The target was a RAMA domain-containing protein from Pseudonocardiaceae.

Target sequence: MNQLDLADSDYDRVMLLARAWQVSGGEAVRRLLDHFVREVGTPAAGQEPADDGVPIYADYGGERVEARYHKATKRVDITSGVLAGRSYKSPSGAAMGVVQALNPNVHNNRNGWSFWFIAENGEALQTIRP

Starting nanobody, numbered sequentially along the chain: QVQLQESGGGLVQAGGSLRLSCAASGRTIIIFGIGWFRQAPGKEREFVAAIWWRGSGTKYVDSVKGRFTISRDNSKNTVYLEMNSLKPEDTAVYYCGAALGGARGNWSENNFDYWGQGTQVTVSS

Predicted complex (target, then binder):
């Protein structure tokens, strides 16, 4: 088992991301390192399989959350803010995750097809629901 | 932490009018919209009217169009439901709900984050 000395502020930042991502501190570090390699490696290496997904967003409590919706699988991958890197099996799962993270004191059940909006045209995600 | 307080309910004869108020208080949270719902005894809570905080949109259930008007006063952080030409069928507990996002085009009660305690409206024949 290896150890790493961090400044208190850096440790707090890592643990904040770990809580937001619902993973261990070590997994949070791994995700940060993977993201860095994708950003500074090669542009082609930073891409997942060919399905780039549809850019979507939600505004919740004054915070804008950006994500990508994948038509083939109905998955939603969050791409911005402290929730970046979270992936969900459905738009409703992603909406529940956003509400749980940003406002944990309320019921988080949401209809994701009306919670998310398509970045290109501003329409509810429901308009492209299979 | 949004708190909602309804007021303005009461007993009124058919054909009469009431004005409900929904006062919102709380710090640091941006409200996307306010909706009014109602629940009669033995029935499920149903949508009545809603107003968008941004974009100036309103929506009404068909049964109240032309009789009810929803409006807001940003200076008082309050939403009003003006109810005219009241019918016995309008008798219910009226609730206001606040949505922090995701409500455009779908005003189901599940999209609302906070709720008031409700105010009784009774319309006698």
């Amino acid at each position: 088992m290896n150890q790493l000395d961090l400044a208190d502020s850096d440790y707090d930042r890592v643990m904040l991301l770990a809580r937001a991502w619902q993973v261990s501190g070590g997994e949070a570090v791994r995700r940060l390192l993977d993201h860095f390699v994708r950003e500074v490696g090669t542009p082609a290496a930073g891409q997942e399989p060919a399905d780039d997904g549809v850019p979507i967003y939600a505004d919740y409590g004054g915070e804008r959350v950006e994500a990508r919706y994948h038509k083939a699988t109905k998955r939603v991958d969050i791409t911005s803010g402290v929730l970046a890197g979270r992936s969900y099996k459905s738009p409703s799962g992603a909406a529940m995750g956003v509400v749980q993270a940003l406002n944990p004191n309320v019921h988080n059940n949401r209809n994701g097809w009306s919670f998310w909006f398509i970045a290109e045209n501003g329409e509810a995600l429901q308009t492209i629901r299979p | 932490q949004v708190q909602l307080q309804e007021s303005g309910g009461g007993l009124v004869q058919a054909g009469g009018s009431l004005r409900l108020s929904c006062a919102a208080s709380g710090r640091t949270i941006i409200i996307f919209g306010i909706g009014w719902f109602r629940q009669a005894p033995g029935k499920e809570r149903e949508f009545v009217a809603a107003i968008w905080w941004r974009g100036s949109g309103t929506k009404y259930v068909d049964s109240v169009k032309g009789r009810f008007t929803i409006s807001r006063d940003n200076s008082k952080n309050t939403v009003y439901l003006e109810m005219n030409s009241l019918k016995p069928e309008d008798t219910a507990v009226y609730y206001c709900g606040a949505a922090l996002g995701g409500a455009r085009g779908n005003w189901s009660e599940n999209n609302f984050d906070y709720w008031g305690q409700g105010t009784q409206v009774t319309v006698s024949s």

No laboratory measurements were made; the structures and the binding outcomes were both computed.

The first candidate carried two CDR3 mutations, G102A and N111D. Versus the reference, which at this point was the starting nanobody, the variant was probably an equally good binder. Binder G102 had made only marginal contact with target D59, S114, F115 and F117. In the model, A102 packed against F117 and formed a backbone-to-backbone hydrogen bond with D59. D111, like N111 before it, stayed at the edge of the interface near target R110 and N111. The added contacts at 102 were not matched by a predicted gain, and the contacts do not show why. The reference was unchanged.

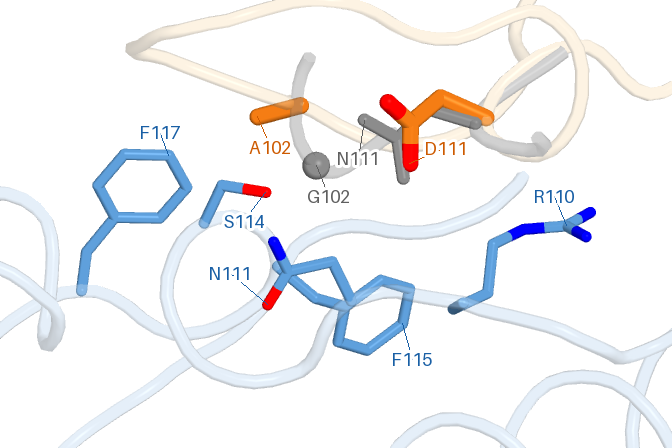
G102A and N111D on the binder, with the old side chains in gray, the new ones in orange and target residues R110, N111, S114, F115 and F117 in blue. Only one of the repeated predictions is pictured each time, with dashes for its possible hydrogen bonds; the text follows the consensus of the predictions, so the two can differ.

The next candidate combined N111Y and D113I, both in CDR3. With these mutations the nanobody was expected to bind the target far less strongly, and the reference was kept. In the reference, D113 hydrogen-bonded to target Y60, packed on it and formed a salt bridge with target R110, whereas N111 made only slight contacts. The model gave no reliable placement for the variant, so its new contacts could not be read. A likely contributor was the loss of negative charge opposite R110, since isoleucine cannot form a salt bridge. The share due to N111Y is unknown.

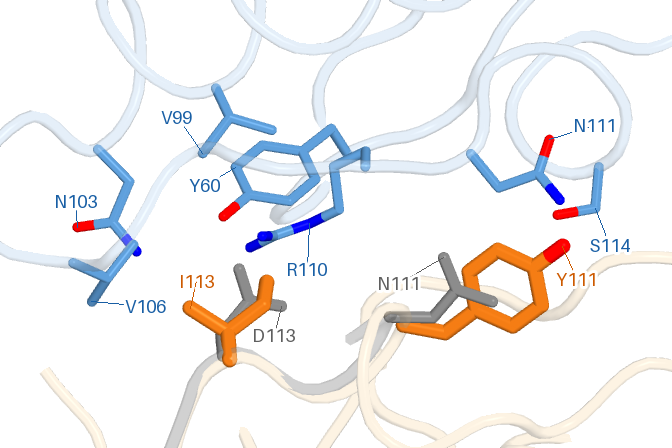
D113I and N111Y, with the variant laid onto the earlier design's pose near target Y60, V99, N103, V106, R110, N111 and S114.

L100F and G101F were then introduced side by side in CDR3. Relative to the reference, the two mutations made the nanobody a much poorer predicted binder of the target, and they were not carried forward. L100 had packed on target Y60 and shared a backbone-to-backbone hydrogen bond with target G61; G101 had lain lightly against D59 and Y60. Again no dependable pose was obtained. Two adjacent large aromatic side chains, one of them replacing a glycine, may have been too bulky for this part of the interface, but the pair was not separated.

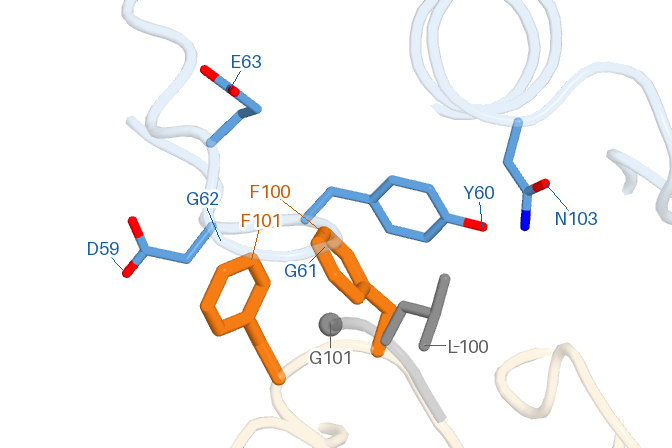
L100F and G101F, with the variant laid onto the earlier design's pose near target D59, Y60, G61, G62, E63 and N103.

The following candidate paired R104G with N111D in CDR3. The predicted effect of these mutations on binding was favorable, and the variant became the reference. R104 had packed on target F117, and its side chain had hydrogen-bonded to the backbone of target G122. G104 gave up both contacts, but its backbone formed hydrogen bonds with the backbone of S114 and with Q126. The small glycine may have allowed the loop backbone to come closer to the target. D111 still made only light contact with R110 and N111, and the gain cannot be assigned to either mutation alone.

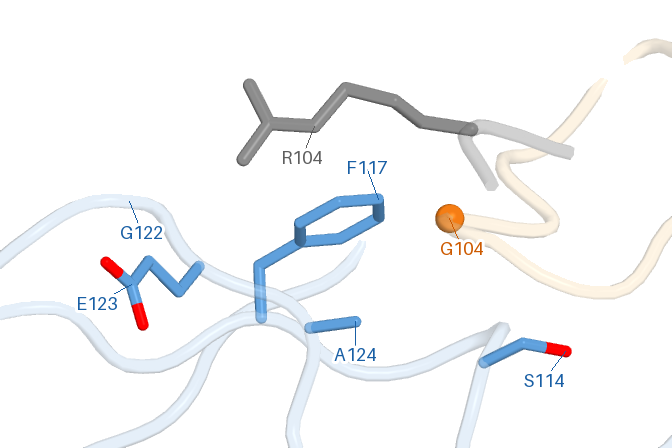
R104G on the binder, shown with target residues S114, F117, G122, E123 and A124.

W52R in CDR2 and G102R in CDR3 were tested on this new reference. After these mutations, the nanobody was predicted to bind tighter, and both were carried forward. Position 52 had no lasting contact with the target as either tryptophan or arginine. At 102, a glycine that had only grazed D59, S114, F115 and F117 was replaced by an arginine that packed on F117. The longer side chain plausibly provided more contact surface there. That makes G102R the easier change to explain, although W52R was not tested separately.

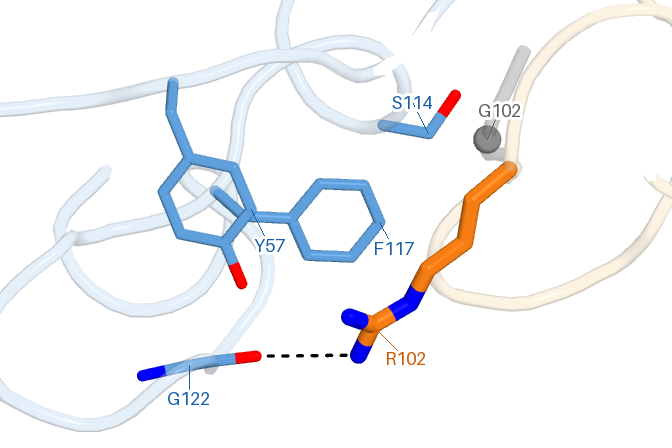
G102R on the binder, shown with target residues Y57, S114, F117 and G122.

The next candidate joined I30N in CDR1 to L100I in CDR3. For this variant, binding to the target was predicted to improve, and it became the reference. N30 packed on target G61, where I30 had packed on G62. I100 kept the contacts of L100: packing on Y60 and G61, and the backbone-to-backbone hydrogen bond with G61. Other contacts shifted. Binder F32 now packed on D59, and R102 gained a hydrogen bond to Y57 and a backbone-to-backbone hydrogen bond with D59, while D113 no longer packed on V106. These gains around R102 may account for the improvement, but which mutation produced them is unresolved.

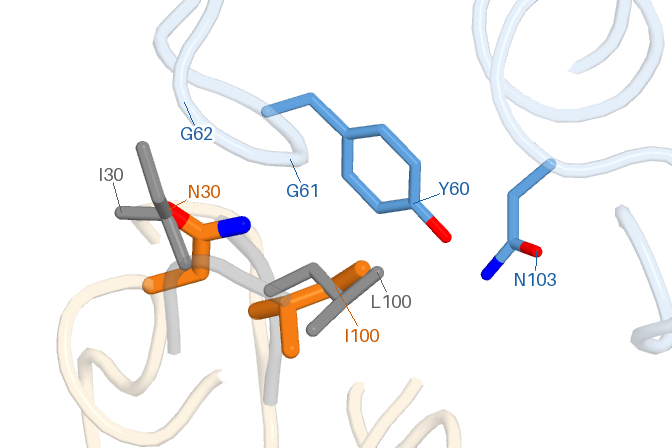
L100I and I30N on the binder, shown with target residues Y60, G61, G62 and N103.

F32L in CDR1 and I100L in CDR3 came next. Versus the reference, the variant was probably the weaker binder, and the reference stood. Both substituted residues kept their listed contacts: L32 packed on D59, and L100 packed on Y60 and G61 with its backbone hydrogen bond intact. The change appeared at R102, which lost its hydrogen bonds to Y57 and D59 along with its proximity to the like-charged target R64. Losing those two polar contacts may have outweighed the relief of charge repulsion.

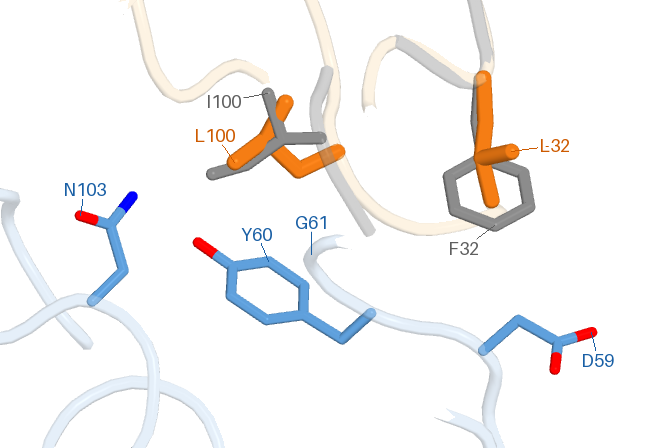
I100L and F32L, with the old binder laid onto the new pose near target D59, Y60, G61 and N103.

G101W and G104W placed two tryptophans in CDR3. With them, the nanobody was predicted to bind the target far less strongly, and the reference was retained. W101 packed on target Y60, R110 and F115, where G101 had made only slight contact. W104, however, had no steady contact, and the backbone-to-backbone hydrogen bond between G104 and S114 disappeared. R102 also lost its backbone hydrogen bond with D59, although the N30 side chain gained one to the backbone of G61. The bulk of the tryptophans probably disturbed the loop more than the new packing helped.

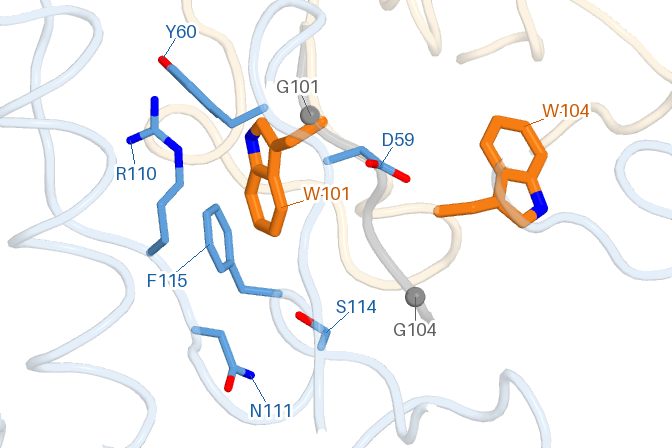
G101W and G104W, with the old binder laid onto the new pose near target D59, Y60, R110, N111, S114 and F115.

The next pair was I100L and F112W, both in CDR3. Relative to the reference, these mutations made the nanobody a poorer predicted binder of the target, and they were dropped. L100 packed on Y60 but no longer on G61, though it kept the backbone hydrogen bond there. F112 had only brushed target H107; W112 formed a hydrogen bond to H107 through its backbone. Elsewhere, F32 lost its packing on D59. The lost packing may have mattered more than the one added hydrogen bond.

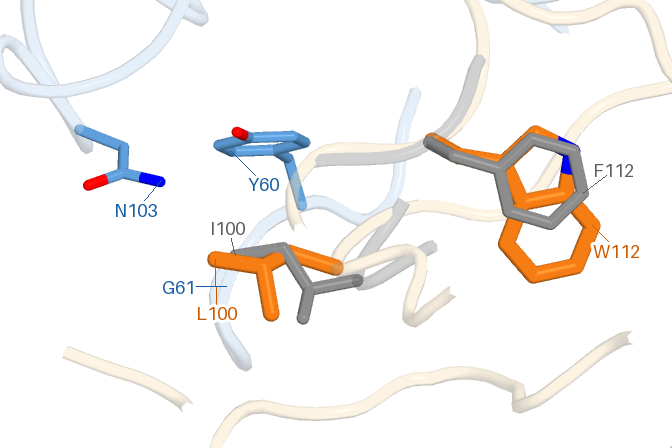
I100L and F112W on the binder, shown with target residues Y60, G61 and N103.

I100P was then combined with N110F, again in CDR3. The predicted effect on binding was strongly detrimental, and the reference was kept. I100 had contributed packing on Y60 and G61 plus its backbone hydrogen bond with G61. N110 had packed on target N109 and used its backbone to hydrogen-bond to H107 and R110. The model could not place the variant reliably, so the fate of these contacts is unknown. Replacing a modest polar residue at 110 with a large apolar one may have contributed, but so may the proline.

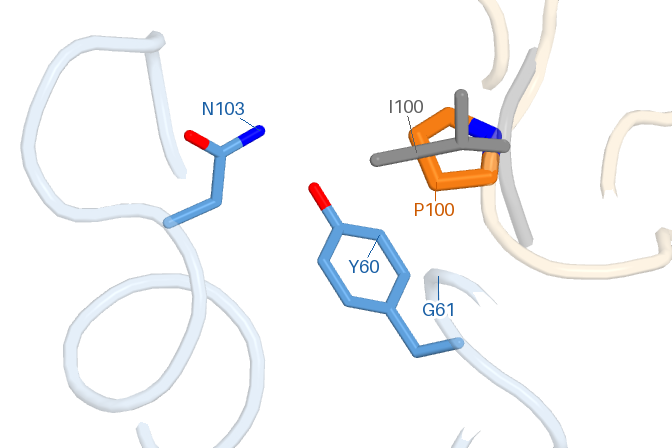
I100P on the binder, shown with target residues Y60, G61 and N103.

Another candidate carried I100L and R102G, which restored the starting residues at both CDR3 positions. After these mutations, the nanobody was predicted to bind more loosely, and the reference was unchanged. L100 matched the contacts of I100. G102, by contrast, lost the hydrogen bonds to Y57, to D59 and to the backbone of G122, as well as the packing on F117; only light contacts remained. D113 regained its packing on V106. Glycine has no side chain to replace what arginine supplied, which probably explains much of the decline.

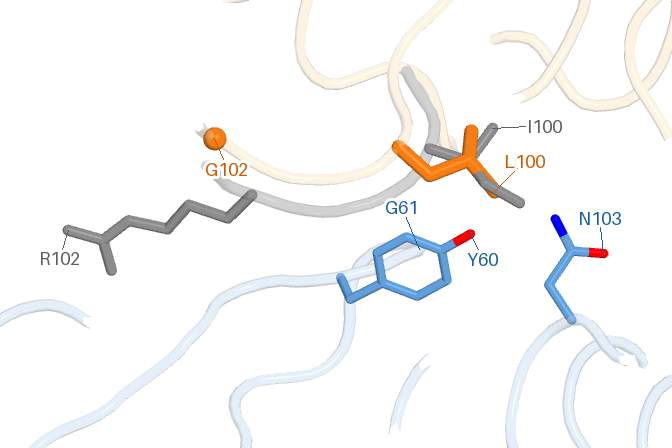
R102G and I100L, with the old binder laid onto the new pose near target Y60, G61 and N103.

F112Y and Y114G were tested together near the end of CDR3. For this variant, binding to the target was predicted to deteriorate, and neither mutation was kept. Y112 touched H107 as lightly as F112 had. Y114 had hydrogen-bonded to target N103 and packed on V106, and G114 made no steady contact at all. Removing a large side chain that was both aromatic and polar is the likelier cause, although the pair was not split.

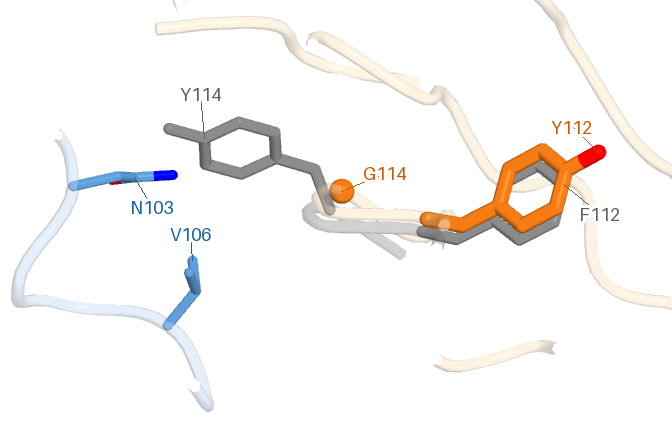
Y114G and F112Y on the binder, shown with target residues N103 and V106.

N30Y in CDR1 and G104L in CDR3 followed. Versus the reference, the variant was probably the weaker binder, and the reference remained in place. Y30 packed on both G61 and G62, and L104 packed on F117, so each new side chain gained contact. R102 also formed a salt bridge with D59 and packed on it. Against this, the backbone hydrogen bond between position 104 and S114 was lost, as was that between R102 and Y57. Losing these polar contacts may have cost more than the added packing returned.

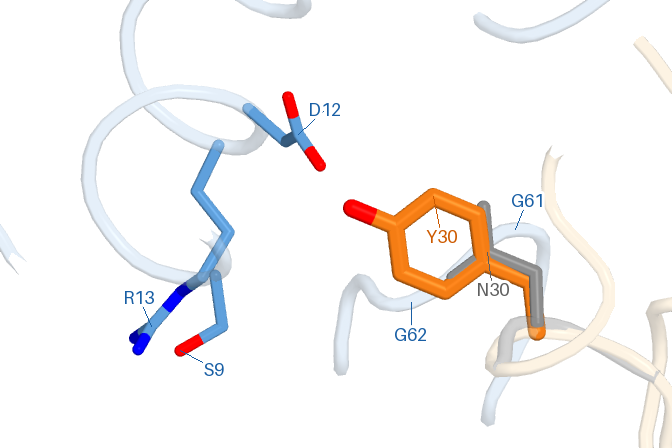
N30Y, with the old binder laid onto the new pose near target S9, D12, R13, G61 and G62.

The next candidate contained G101V and N110M in CDR3. With these mutations, the nanobody was expected to bind the target far less strongly, and they were rejected. V101 packed on Y60 and F115, more contact than G101 had made. M110 still packed on N109 and kept its backbone hydrogen bond to R110, but lost the one to H107. The R102 hydrogen bond to Y57 was also absent. The added size at 101 may have been unfavorable despite the new packing, but the listed losses seem small for so large a predicted drop.

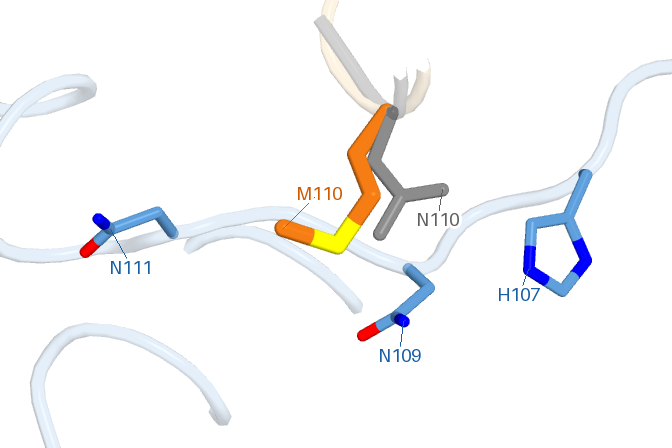
N110M on the binder, shown with target residues H107, N109 and N111.

G33S in CDR1 was combined with I100L in CDR3. Relative to the reference, the pair made the nanobody a much poorer predicted binder of the target, and the reference was retained. G33 had no steady contact with the target, while I100 packed on Y60 and G61 and held its backbone hydrogen bond. No trustworthy pose emerged for the variant, so the contacts do not explain the result. Serine is larger than glycine and may have affected the loop indirectly.

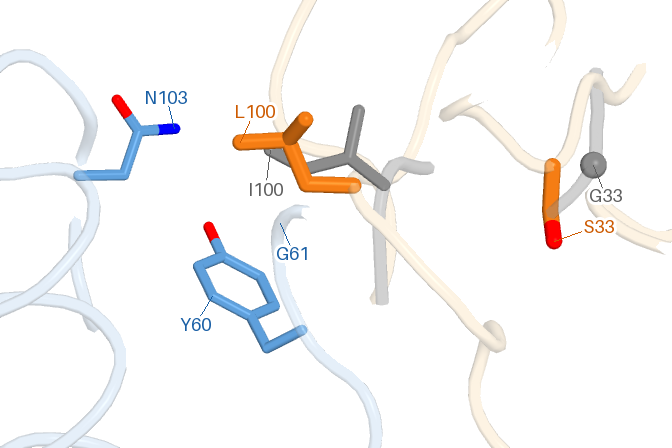
I100L and G33S on the binder, shown with target residues Y60, G61 and N103.

R102Y and G104L were then tried in CDR3. Their predicted effect on binding was strongly detrimental, and the reference was kept. Y102 retained the packing on F117 and the backbone-to-backbone hydrogen bond with D59, but lost the side-chain hydrogen bonds to Y57 and to the backbone of G122. L104 packed on F117 and gave up the backbone hydrogen bond with S114. Tyrosine, though aromatic and polar, is shorter than arginine and may not have reached the same partners.

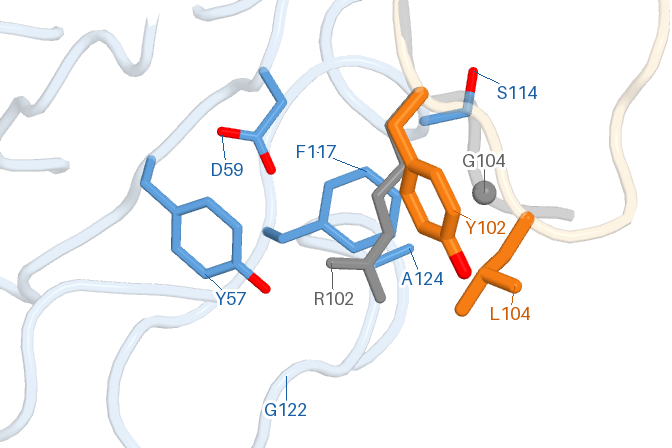
R102Y and G104L on the binder, shown with target residues Y57, D59, S114, F117, G122 and A124.

A further candidate paired G101N with D111S in CDR3. After these mutations, the nanobody was predicted to bind much more loosely, and neither was carried forward. N101 packed on Y60 and F115, exceeding the light contact of G101. D111 had only skimmed R110 and S114, and S111 made no steady contact. The loss of a negative charge near R110 may have contributed, but the contacts do not account for the size of the decline.

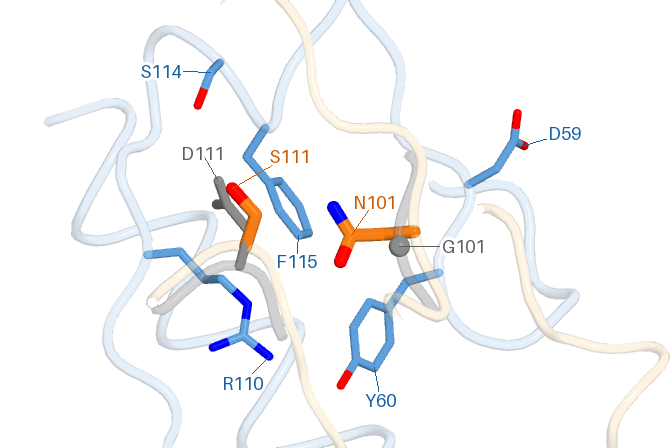
G101N and D111S on the binder, shown with target residues D59, Y60, R110, S114 and F115.

The best candidate overall was therefore the one formed by I30N and L100I on top of R104G, N111D, W52R and G102R. It was predicted to bind far better than the starting nanobody, with a confidently modeled interface.

Best nanobody sequence: QVQLQESGGGLVQAGGSLRLSCAASGRTINIFGIGWFRQAPGKEREFVAAIRWRGSGTKYVDSVKGRFTISRDNSKNTVYLEMNSLKPEDTAVYYCGAAIGRAGGNWSENDFDYWGQGTQVTVSS

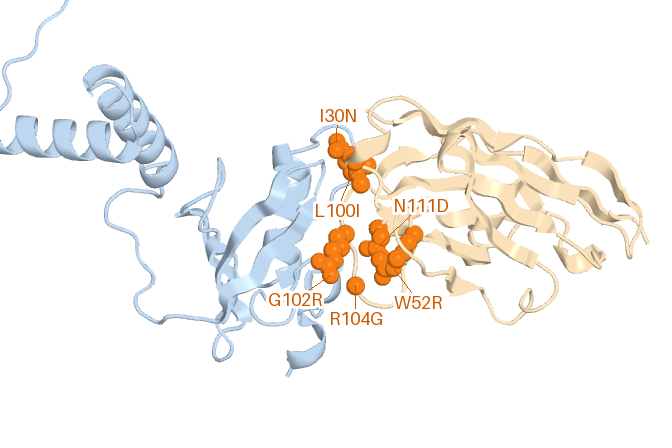
The whole final complex, with the target in pale blue, the binder in pale orange and the side chains that differ from the start as orange spheres.

Because every candidate carried two mutations, the lessons for single positions remain provisional. The predictions favored an interface centered on CDR3. Position 102 suited a long, positively charged side chain that could reach Y57, F117 and the backbone of G122, even with target R64 nearby; glycine and tyrosine there accompanied weaker predicted binding. Position 100 suited a medium-sized aliphatic residue against Y60 and G61. Isoleucine was part of the best design, and each return to leucine, always with a second change, ranked lower.

Glycine was favored at 101 and 104. Every larger residue tried at 101 coincided with a large predicted loss, even when it gained packing, and tryptophan or leucine at 104 cost the backbone hydrogen bond with S114. An acidic residue at 113 suited R110 and Y60, and a tyrosine at 114 suited N103 and V106. Aspartate at 111 was compatible with good predicted binding, although its own contribution looked small. Asparagine was the best-supported choice at 110, beside N109. In CDR1, asparagine at 30 and phenylalanine at 32 accompanied the best result, next to G61 and D59.

The predictions therefore advise against bulk at 101 and 104, against removing the side chains at 102 and 114, and against giving up the negative charge at 113. They also caution against judging a mutation by added packing alone, since several candidates gained such contacts and still ranked lower.